Scientist: What is the most distinctive residue at this site?

Colleague: A tryptophan on a helix of the target, a KilA-N domain-containing protein from Betaproteobacteria. The site also takes in neighbouring helices, loops and strands.

Scientist: Here is the target sequence: MWARTALVTRTYPATGQALTFRADGWFNMTAAAQAFGRRLDNFWILPTTAEYLGALRESLKISELSTTKRGHHGGTWAHPKLAVFFARWLDVKFSVWCDMVIEELVRGATPSSDAFKGPSALGHSQPGFAAKH

And here is the starting design, a 73-residue helical minibinder: MSEEERRLRRLLREVREQLIRSMLEQDPGASRAEVLEEIARRAQAYIRSENLSPEVKEYYRNMLAFVEAKMRQ

Modelled complex:
């Protein structure tokens, strides 16, 4: 079990907002939701979140998707696989950026070859955005 | 009961605990009882929906049972 991990801050170019990741690719959901003026509880309660979590259990056997940290950089932190899905709920362009940062971090920040690096280079509209409502 | 099933139950319990925590953090004036009642109302509305699969409705039924148990404590 790996419990100790350094924090990494990256600036989202479109807004200048500083976002914090763990070096193993975990992502601070609380800080991101606040930066986008969204409520994290609205993410957890959504049917699309329920569907995604069900699909993850079938595919990845992940025993832990999120954890809570207190103090500086406190909040709910998400496993990399949940983080990209969550980021898409906030904003599609943001999720593409998050996916690229997380991919880099998970690879240990080592410069990679020119080969394709990630599965989610393309984003979608946020769940429920068009439906408003 | 398989190990995968035990992991899933643990995961979903963590999700429900995160939901409670996030609502308390987002509404600092809200009591725990008020947060639990709101989660129950939202879950009940989804359970009644005609547009959700049985699997998604079960997610909300389990959420409702979880918060109702906490209200009795």
């Amino acid at each position: 079990m790996w419990a100790r991990t350094a924090l990494v801050t990256r600036t989202y170019p479109a807004t200048g907002q500083a976002l914090t990741f763990r070096a193993d690719g975990w992502f601070n959901m609380t800080a991101a939701a606040q930066a986008f003026g969204r409520r994290l509880d609205n993410f957890w309660i959504l049917p699309t979140t329920a569907e995604y979590l069900g699909a993850l259990r079938e595919s990845l056997k992940i025993s832990e998707l999120s954890t809570t940290k207190r103090g500086h950089h406190g909040g709910t932190w998400a496993h990399p696989k949940l983080a990209v899905f969550f980021a898409r709920w906030l904003d599609v362009k943001f999720s593409v950026w998050c996916d690229m940062v997380i991919e880099e971090l998970v690879r240990g920040a080592t410069p990679s070859s020119d080969a394709f690096k990630g599965p989610s280079a393309l984003g979608h509209s946020q769940p429920g955005f068009a439906a408003k409502h | 009961m398989s190990e995968e099933e035990r992991r899933l139950r643990r995961l979903l319990r963590e999700v429900r605990e995160q939901l409670i925590r996030s609502m308390l953090e987002q509404d600092p004036g809200a009591s725990r009882a008020e947060v639990l009642e709101e989660i129950a109302r939202r879950a009940q509305a989804y359970i009644r929906s005609e547009n959700l699969s049985p699997e998604v409705k079960e997610y909300y039924r389990n959420m409702l049972a979880f918060v109702e148990a906490k209200m009795r404590q």

Colleague: The tryptophan is the target's W44. Every structure and outcome here is a model's prediction, untested by experiment.

Scientist: Each mutant changes the binder and is compared with the running best, initially the starting design. Up, down, or flat: predicted binding after Y60I?

Colleague: Down. Y60, on the binder's third helix, lies against the target's I45 and P47 and hydrogen-bonds to the backbone of I45 and L46. Isoleucine has neither ring nor hydroxyl, which may explain why the mutant cannot be placed reliably.

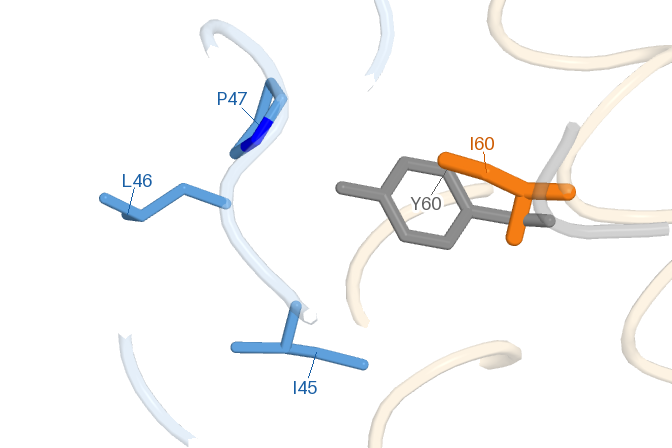
Y60I overlaid on the earlier pose near the target's I45, L46 and P47, with the old side chain gray, the new one orange and target residues blue. Dashes in these pictures mark polar contacts in a single prediction; the text goes by what most predictions agree on, which may be fewer bonds.

Scientist: Tell me whether L19K affects predicted binding.

Colleague: It seems to: binding weakens sharply. L19, on the first helix, touches the target's D41. Lysine might seem a natural partner for aspartate, but no dependable pose emerges. With the target's W44 and I45 nearby, the spot is probably too hydrophobic for a charge.

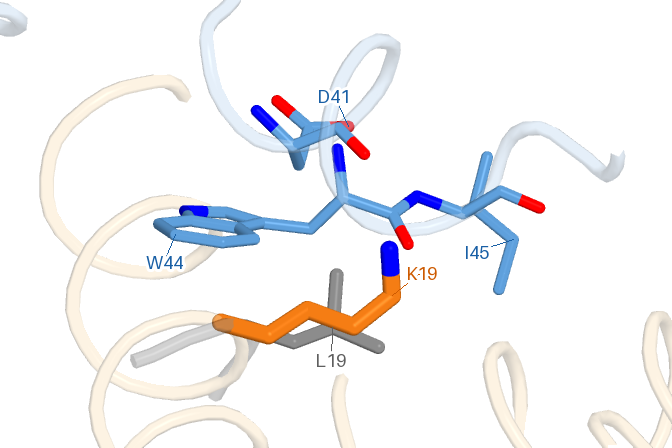
L19K overlaid on the earlier pose, beside the target's D41, W44 and I45.

Scientist: What is the expected outcome of Y60D?

Colleague: Probably much diminished binding, with an uncertain pose. Aspartate is short and charged, so it presumably can neither cover the target's I45 and P47 nor donate a hydrogen bond to the backbone.

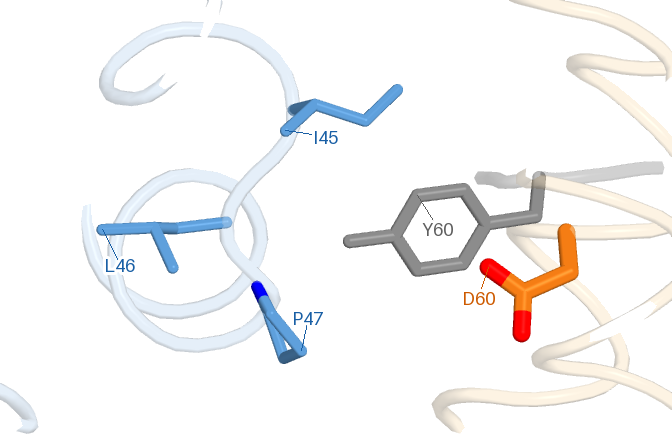
Y60D overlaid on the earlier pose, near the target's I45, L46 and P47.

Scientist: Give a verdict on R21F: tighter, looser, or the same in the model?

Colleague: Much tighter, so it becomes the running best. On the first helix, arginine only grazes the target's T68, while phenylalanine rests against it. A flat, nonpolar ring plausibly suits that strand surface better. Other contacts adjust: the binder's L11 trades the target's L65 for L53 and R57, L19 gains I45, and Q18 loses its hydrogen bond to T68.

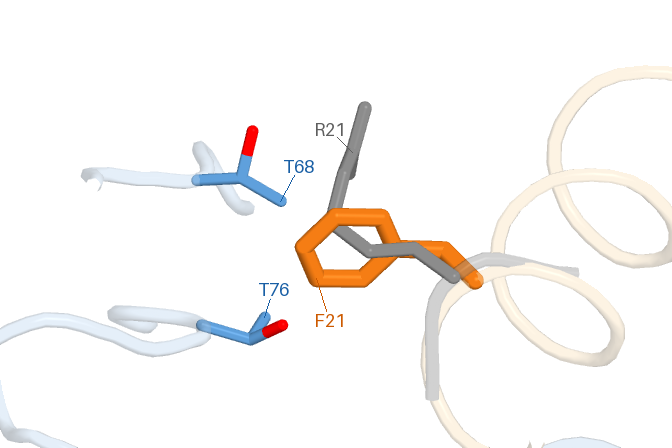
R21F beside the target's T68 and T76.

Scientist: Would S22L strengthen the predicted grip?

Colleague: No, it weakens it greatly. S22, also on the first helix, nestles against the target's L40 and D41. Leucine keeps both and adds W44, but the binder's L11, Y59 and M63 each lose a contact. The larger side chain may prop the surfaces apart.

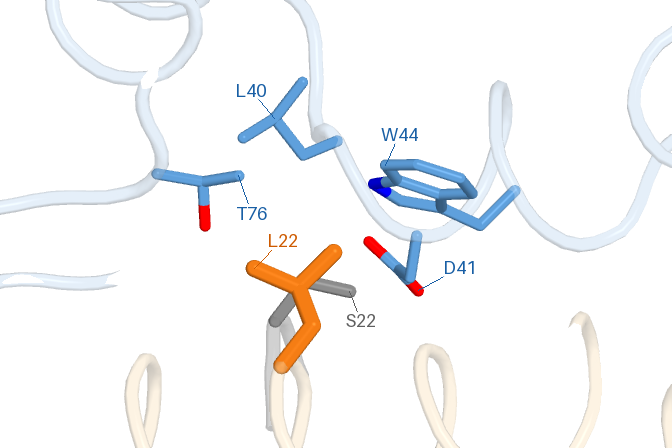
S22L among the target's L40, D41, W44 and T76.

Scientist: Does Y60N leave predicted binding intact?

Colleague: No, it impairs it severely, leaving no trustworthy pose. In the running best, Y60 hydrogen-bonds to the target's I45 backbone and lies against P47. Asparagine can donate hydrogen bonds but is much shorter. Taken with isoleucine and aspartate, this suggests the position needs tyrosine's reach and ring.

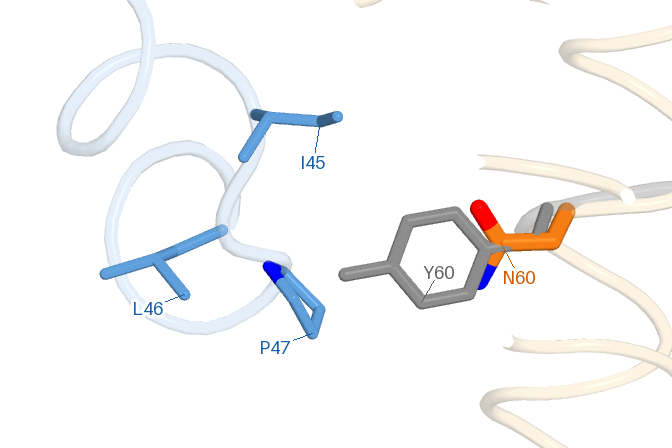
Y60N overlaid on the earlier pose, near the target's I45, L46 and P47.

Scientist: Up, down, or flat in the model after Y59I?

Colleague: Far down. Y59, on the third helix, covers the target's L46, P47 and A50, whereas isoleucine merely brushes A50. Despite small gains elsewhere, the binder's L11 loses R57 and M63 loses I45. Hydrophobicity alone apparently cannot replace the broad ring.

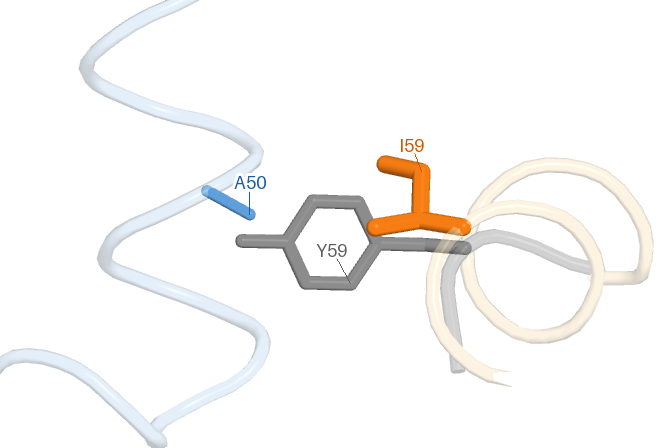
Y59I near the target's A50, with the old binder overlaid on the new pose.

Scientist: Tell me whether E14W affects computed binding.

Colleague: It seems to: binding weakens considerably. E14, on the first helix, forms a salt bridge with the target's R57. Tryptophan instead meets W44, S66, T67 and T76, and the pose shifts, costing the binder's L11 and F21 their contacts. The new packing seems a poor trade for these and the charge pair.

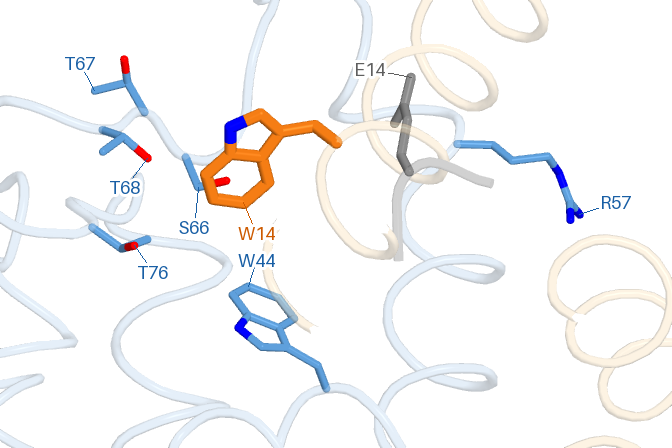
E14W with the target's W44, R57, S66, T67, T68 and T76.

Scientist: What is the expected outcome of E4R/Q26S?

Colleague: Probably unchanged binding, and neither mutation is kept. Both are on the first helix. Position 4 has no lasting target contact either way. Q26 leans on the target's R39, while serine only skims R39 and D41. Small gains and losses elsewhere may cancel.

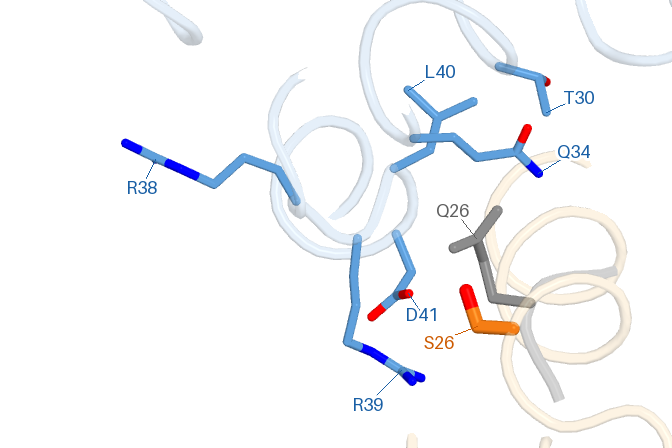
Q26S near the target's T30, Q34, R38, R39, L40 and D41.

Scientist: Your verdict on Q18K/M23A: predicted tighter, looser, or the same?

Colleague: Tighter, and both first-helix mutations join R21F in the running best. Lysine keeps glutamine's contact with the target's W44 and adds packing and a hydrogen bond at S66, as suits a long nonpolar stem with a polar tip. Alanine still touches D41, as methionine does. Since they arrive together, neither can take the credit.

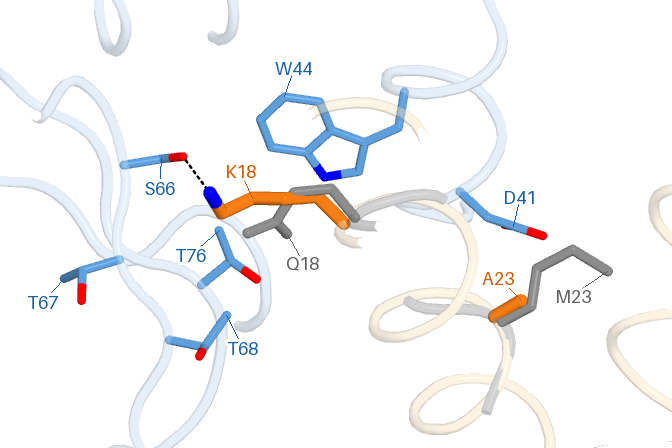
Q18K and M23A with the target's D41, W44, S66, T67, T68 and T76.

Scientist: Would L8R/Y59T strengthen the modelled grip?

Colleague: No, it weakens it drastically, and the binder adopts a different pose. L8, on the first helix, has no stable contact in the running best. Arginine reaches the target's G108 and P111, outside the original site, hydrogen-bonding to the G108 backbone. Threonine loses Y59's hold on P47 and A50. This pair alone cannot apportion the loss.

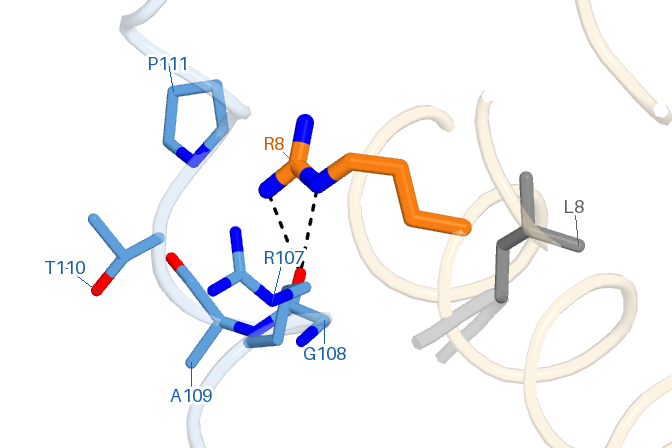
L8R near the target's R107 through P111, with the old binder overlaid on the new pose.

Scientist: Does R42G leave computed binding intact?

Colleague: No, it impairs it. The binder's R42, on the second helix, forms a salt bridge with the target's D41, hydrogen-bonds to N42 and lies against I45. Glycine gives up all of that and may also loosen the helix. The binder's S22 switches its hydrogen bond from the D41 backbone to W44.

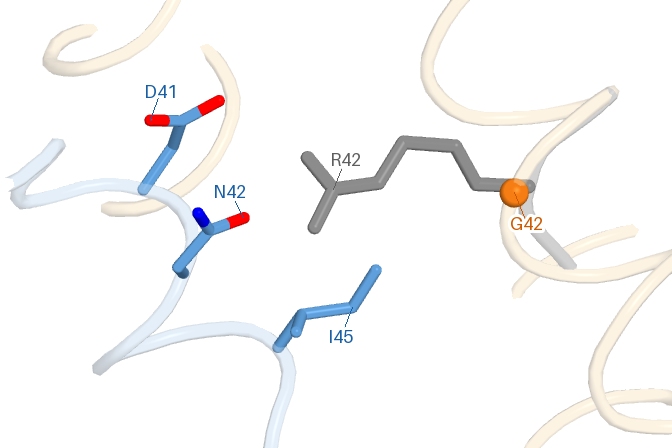
R42G beside the target's D41, N42 and I45.

Scientist: Up, down, or flat: predicted binding after L19Y/E25Q?

Colleague: Far down. Tyrosine touches the same target residues as leucine: D41, W44 and I45. Glutamine loses the hydrogen bond that E25, on the first helix, makes to the target's T30, and the binder's S22 loses its bond to the D41 backbone. Crowding at 19, the change at 25, or both could be responsible.

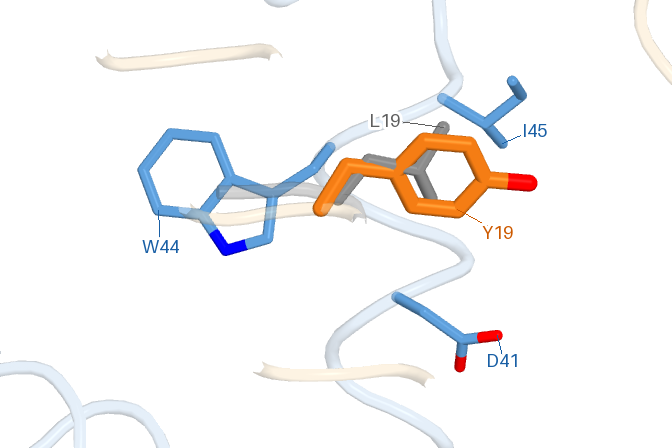
L19Y against the target's D41, W44 and I45.

Scientist: Tell me whether K18L/S22L affects modelled binding.

Colleague: It seems to: binding weakens greatly, with no credible pose. Leucine side chains cannot supply K18's hydrogen bond to the target's S66 or S22's to the D41 backbone. S22L alone is already predicted to be costly, so this says little about K18L.

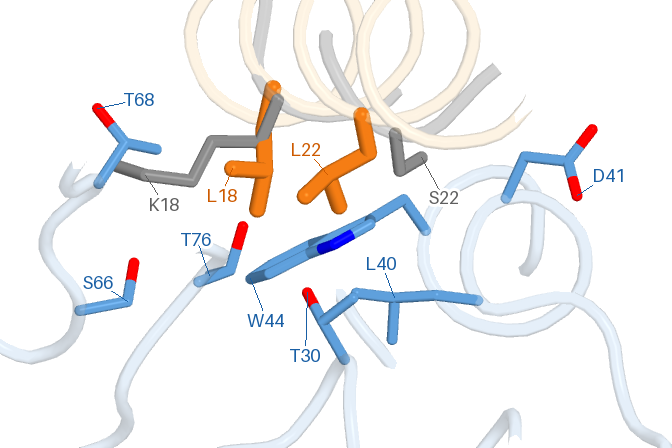
K18L and S22L overlaid on the earlier pose, among the target's T30, L40, D41, W44, S66, T68 and T76.

Scientist: What is the expected outcome of Y59T alone?

Colleague: Probably much diminished binding, and the pose is unresolved. Threonine is likely too small to cover the target's P47 and A50. So this mutation could account for the L8R/Y59T result without any help from L8R.

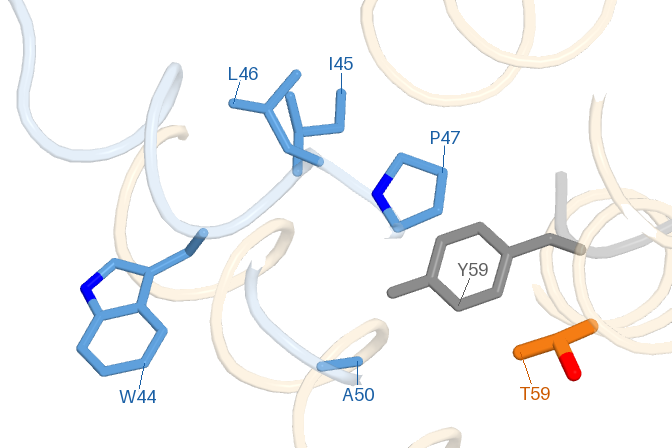
Y59T overlaid on the earlier pose, near the target's W44, I45, L46, P47 and A50.

Scientist: Give a verdict on L19V/V56N: tighter, looser, or the same by prediction?

Colleague: The same, and the running best stands. Valine lets go of the target's D41 but keeps W44 and I45. On the third helix, asparagine settles against P47, which V56 hardly reaches. Position 19 seems to accept a smaller aliphatic residue, though V56N could be masking a cost.

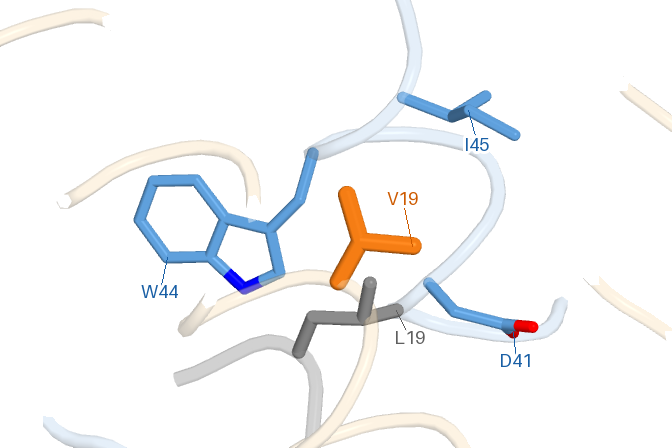
L19V against the target's D41, W44 and I45.

Scientist: Would V15S strengthen the predicted grip?

Colleague: No, it weakens it substantially. V15, on the first helix, fits against the target's W44 and A50, while serine only grazes those and L53. A small polar group probably leaves this hydrophobic patch poorly filled. New contacts between the binder's Q26 and the target's L40 do not make up for it.

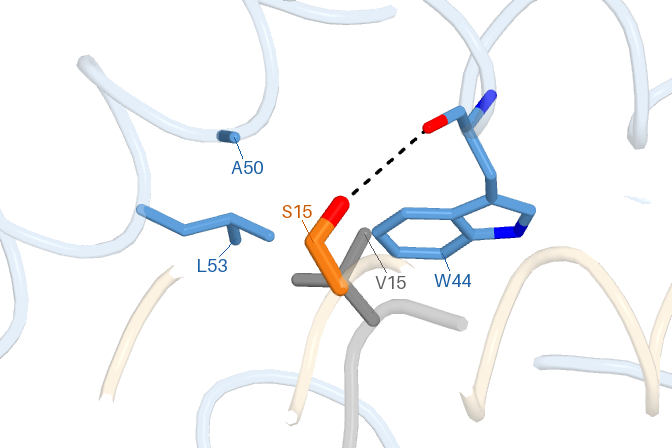
V15S near the target's W44, A50 and L53.

Scientist: Does E14S/Y59R leave modelled binding intact?

Colleague: No, it impairs it heavily, and the binder cannot be positioned with confidence. Serine cannot form E14's salt bridge with the target's R57, and arginine replaces the ring over P47 and A50 with a flexible, charged chain. Either could matter, given the other mutants at these positions.

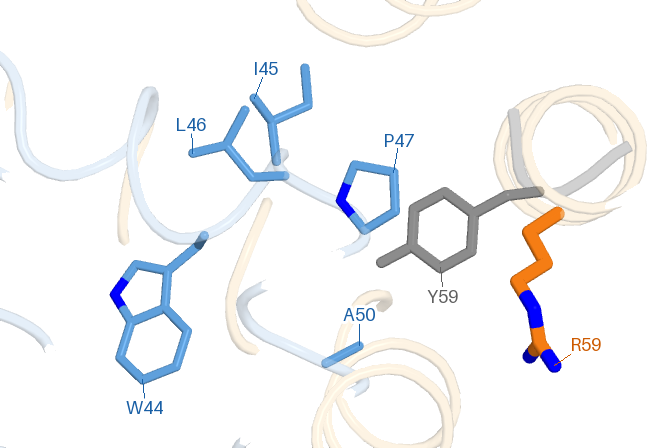
Y59R overlaid on the earlier pose, near the target's W44, I45, L46, P47 and A50.

Scientist: Which design is best overall?

Colleague: The one carrying Q18K/R21F/M23A. It is predicted to bind far better than the start, with a confidently modelled interface. Its sequence is: MSEEERRLRRLLREVREKLIFSALEQDPGASRAEVLEEIARRAQAYIRSENLSPEVKEYYRNMLAFVEAKMRQ

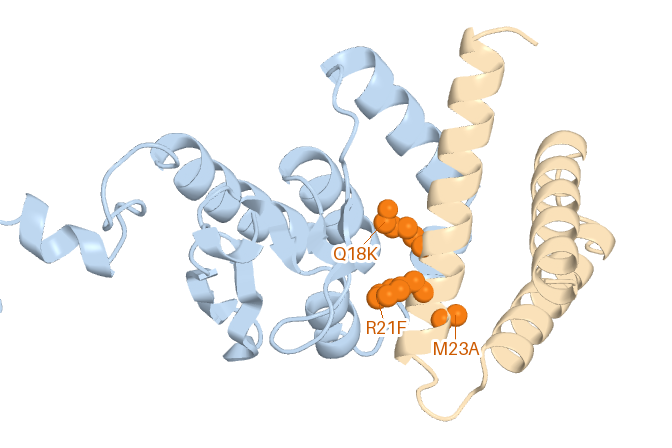
The final complex, with the target pale blue, the binder pale orange and the side chains that differ from the start as orange spheres.

Scientist: So what does this target want from a binder?

Colleague: The predictions favor compact hydrophobic residues at binder positions 15 and 19, against the target's W44, A50 and I45. They favor tyrosines at 59 and 60 over P47, phenylalanine at 21 on T68, and a small serine at 22 beside D41. Around these, the binder's E14 and R42 pair with the target's R57 and D41. Lysine at 18, reaching S66, and alanine at 23 are favored as a pair.

The predictions argue against replacing either tyrosine, putting serine at 15 or lysine at 19, adding bulk at 22, or giving up either of those salt bridges. Touching more target residues is no gain in itself if it disturbs the fit elsewhere.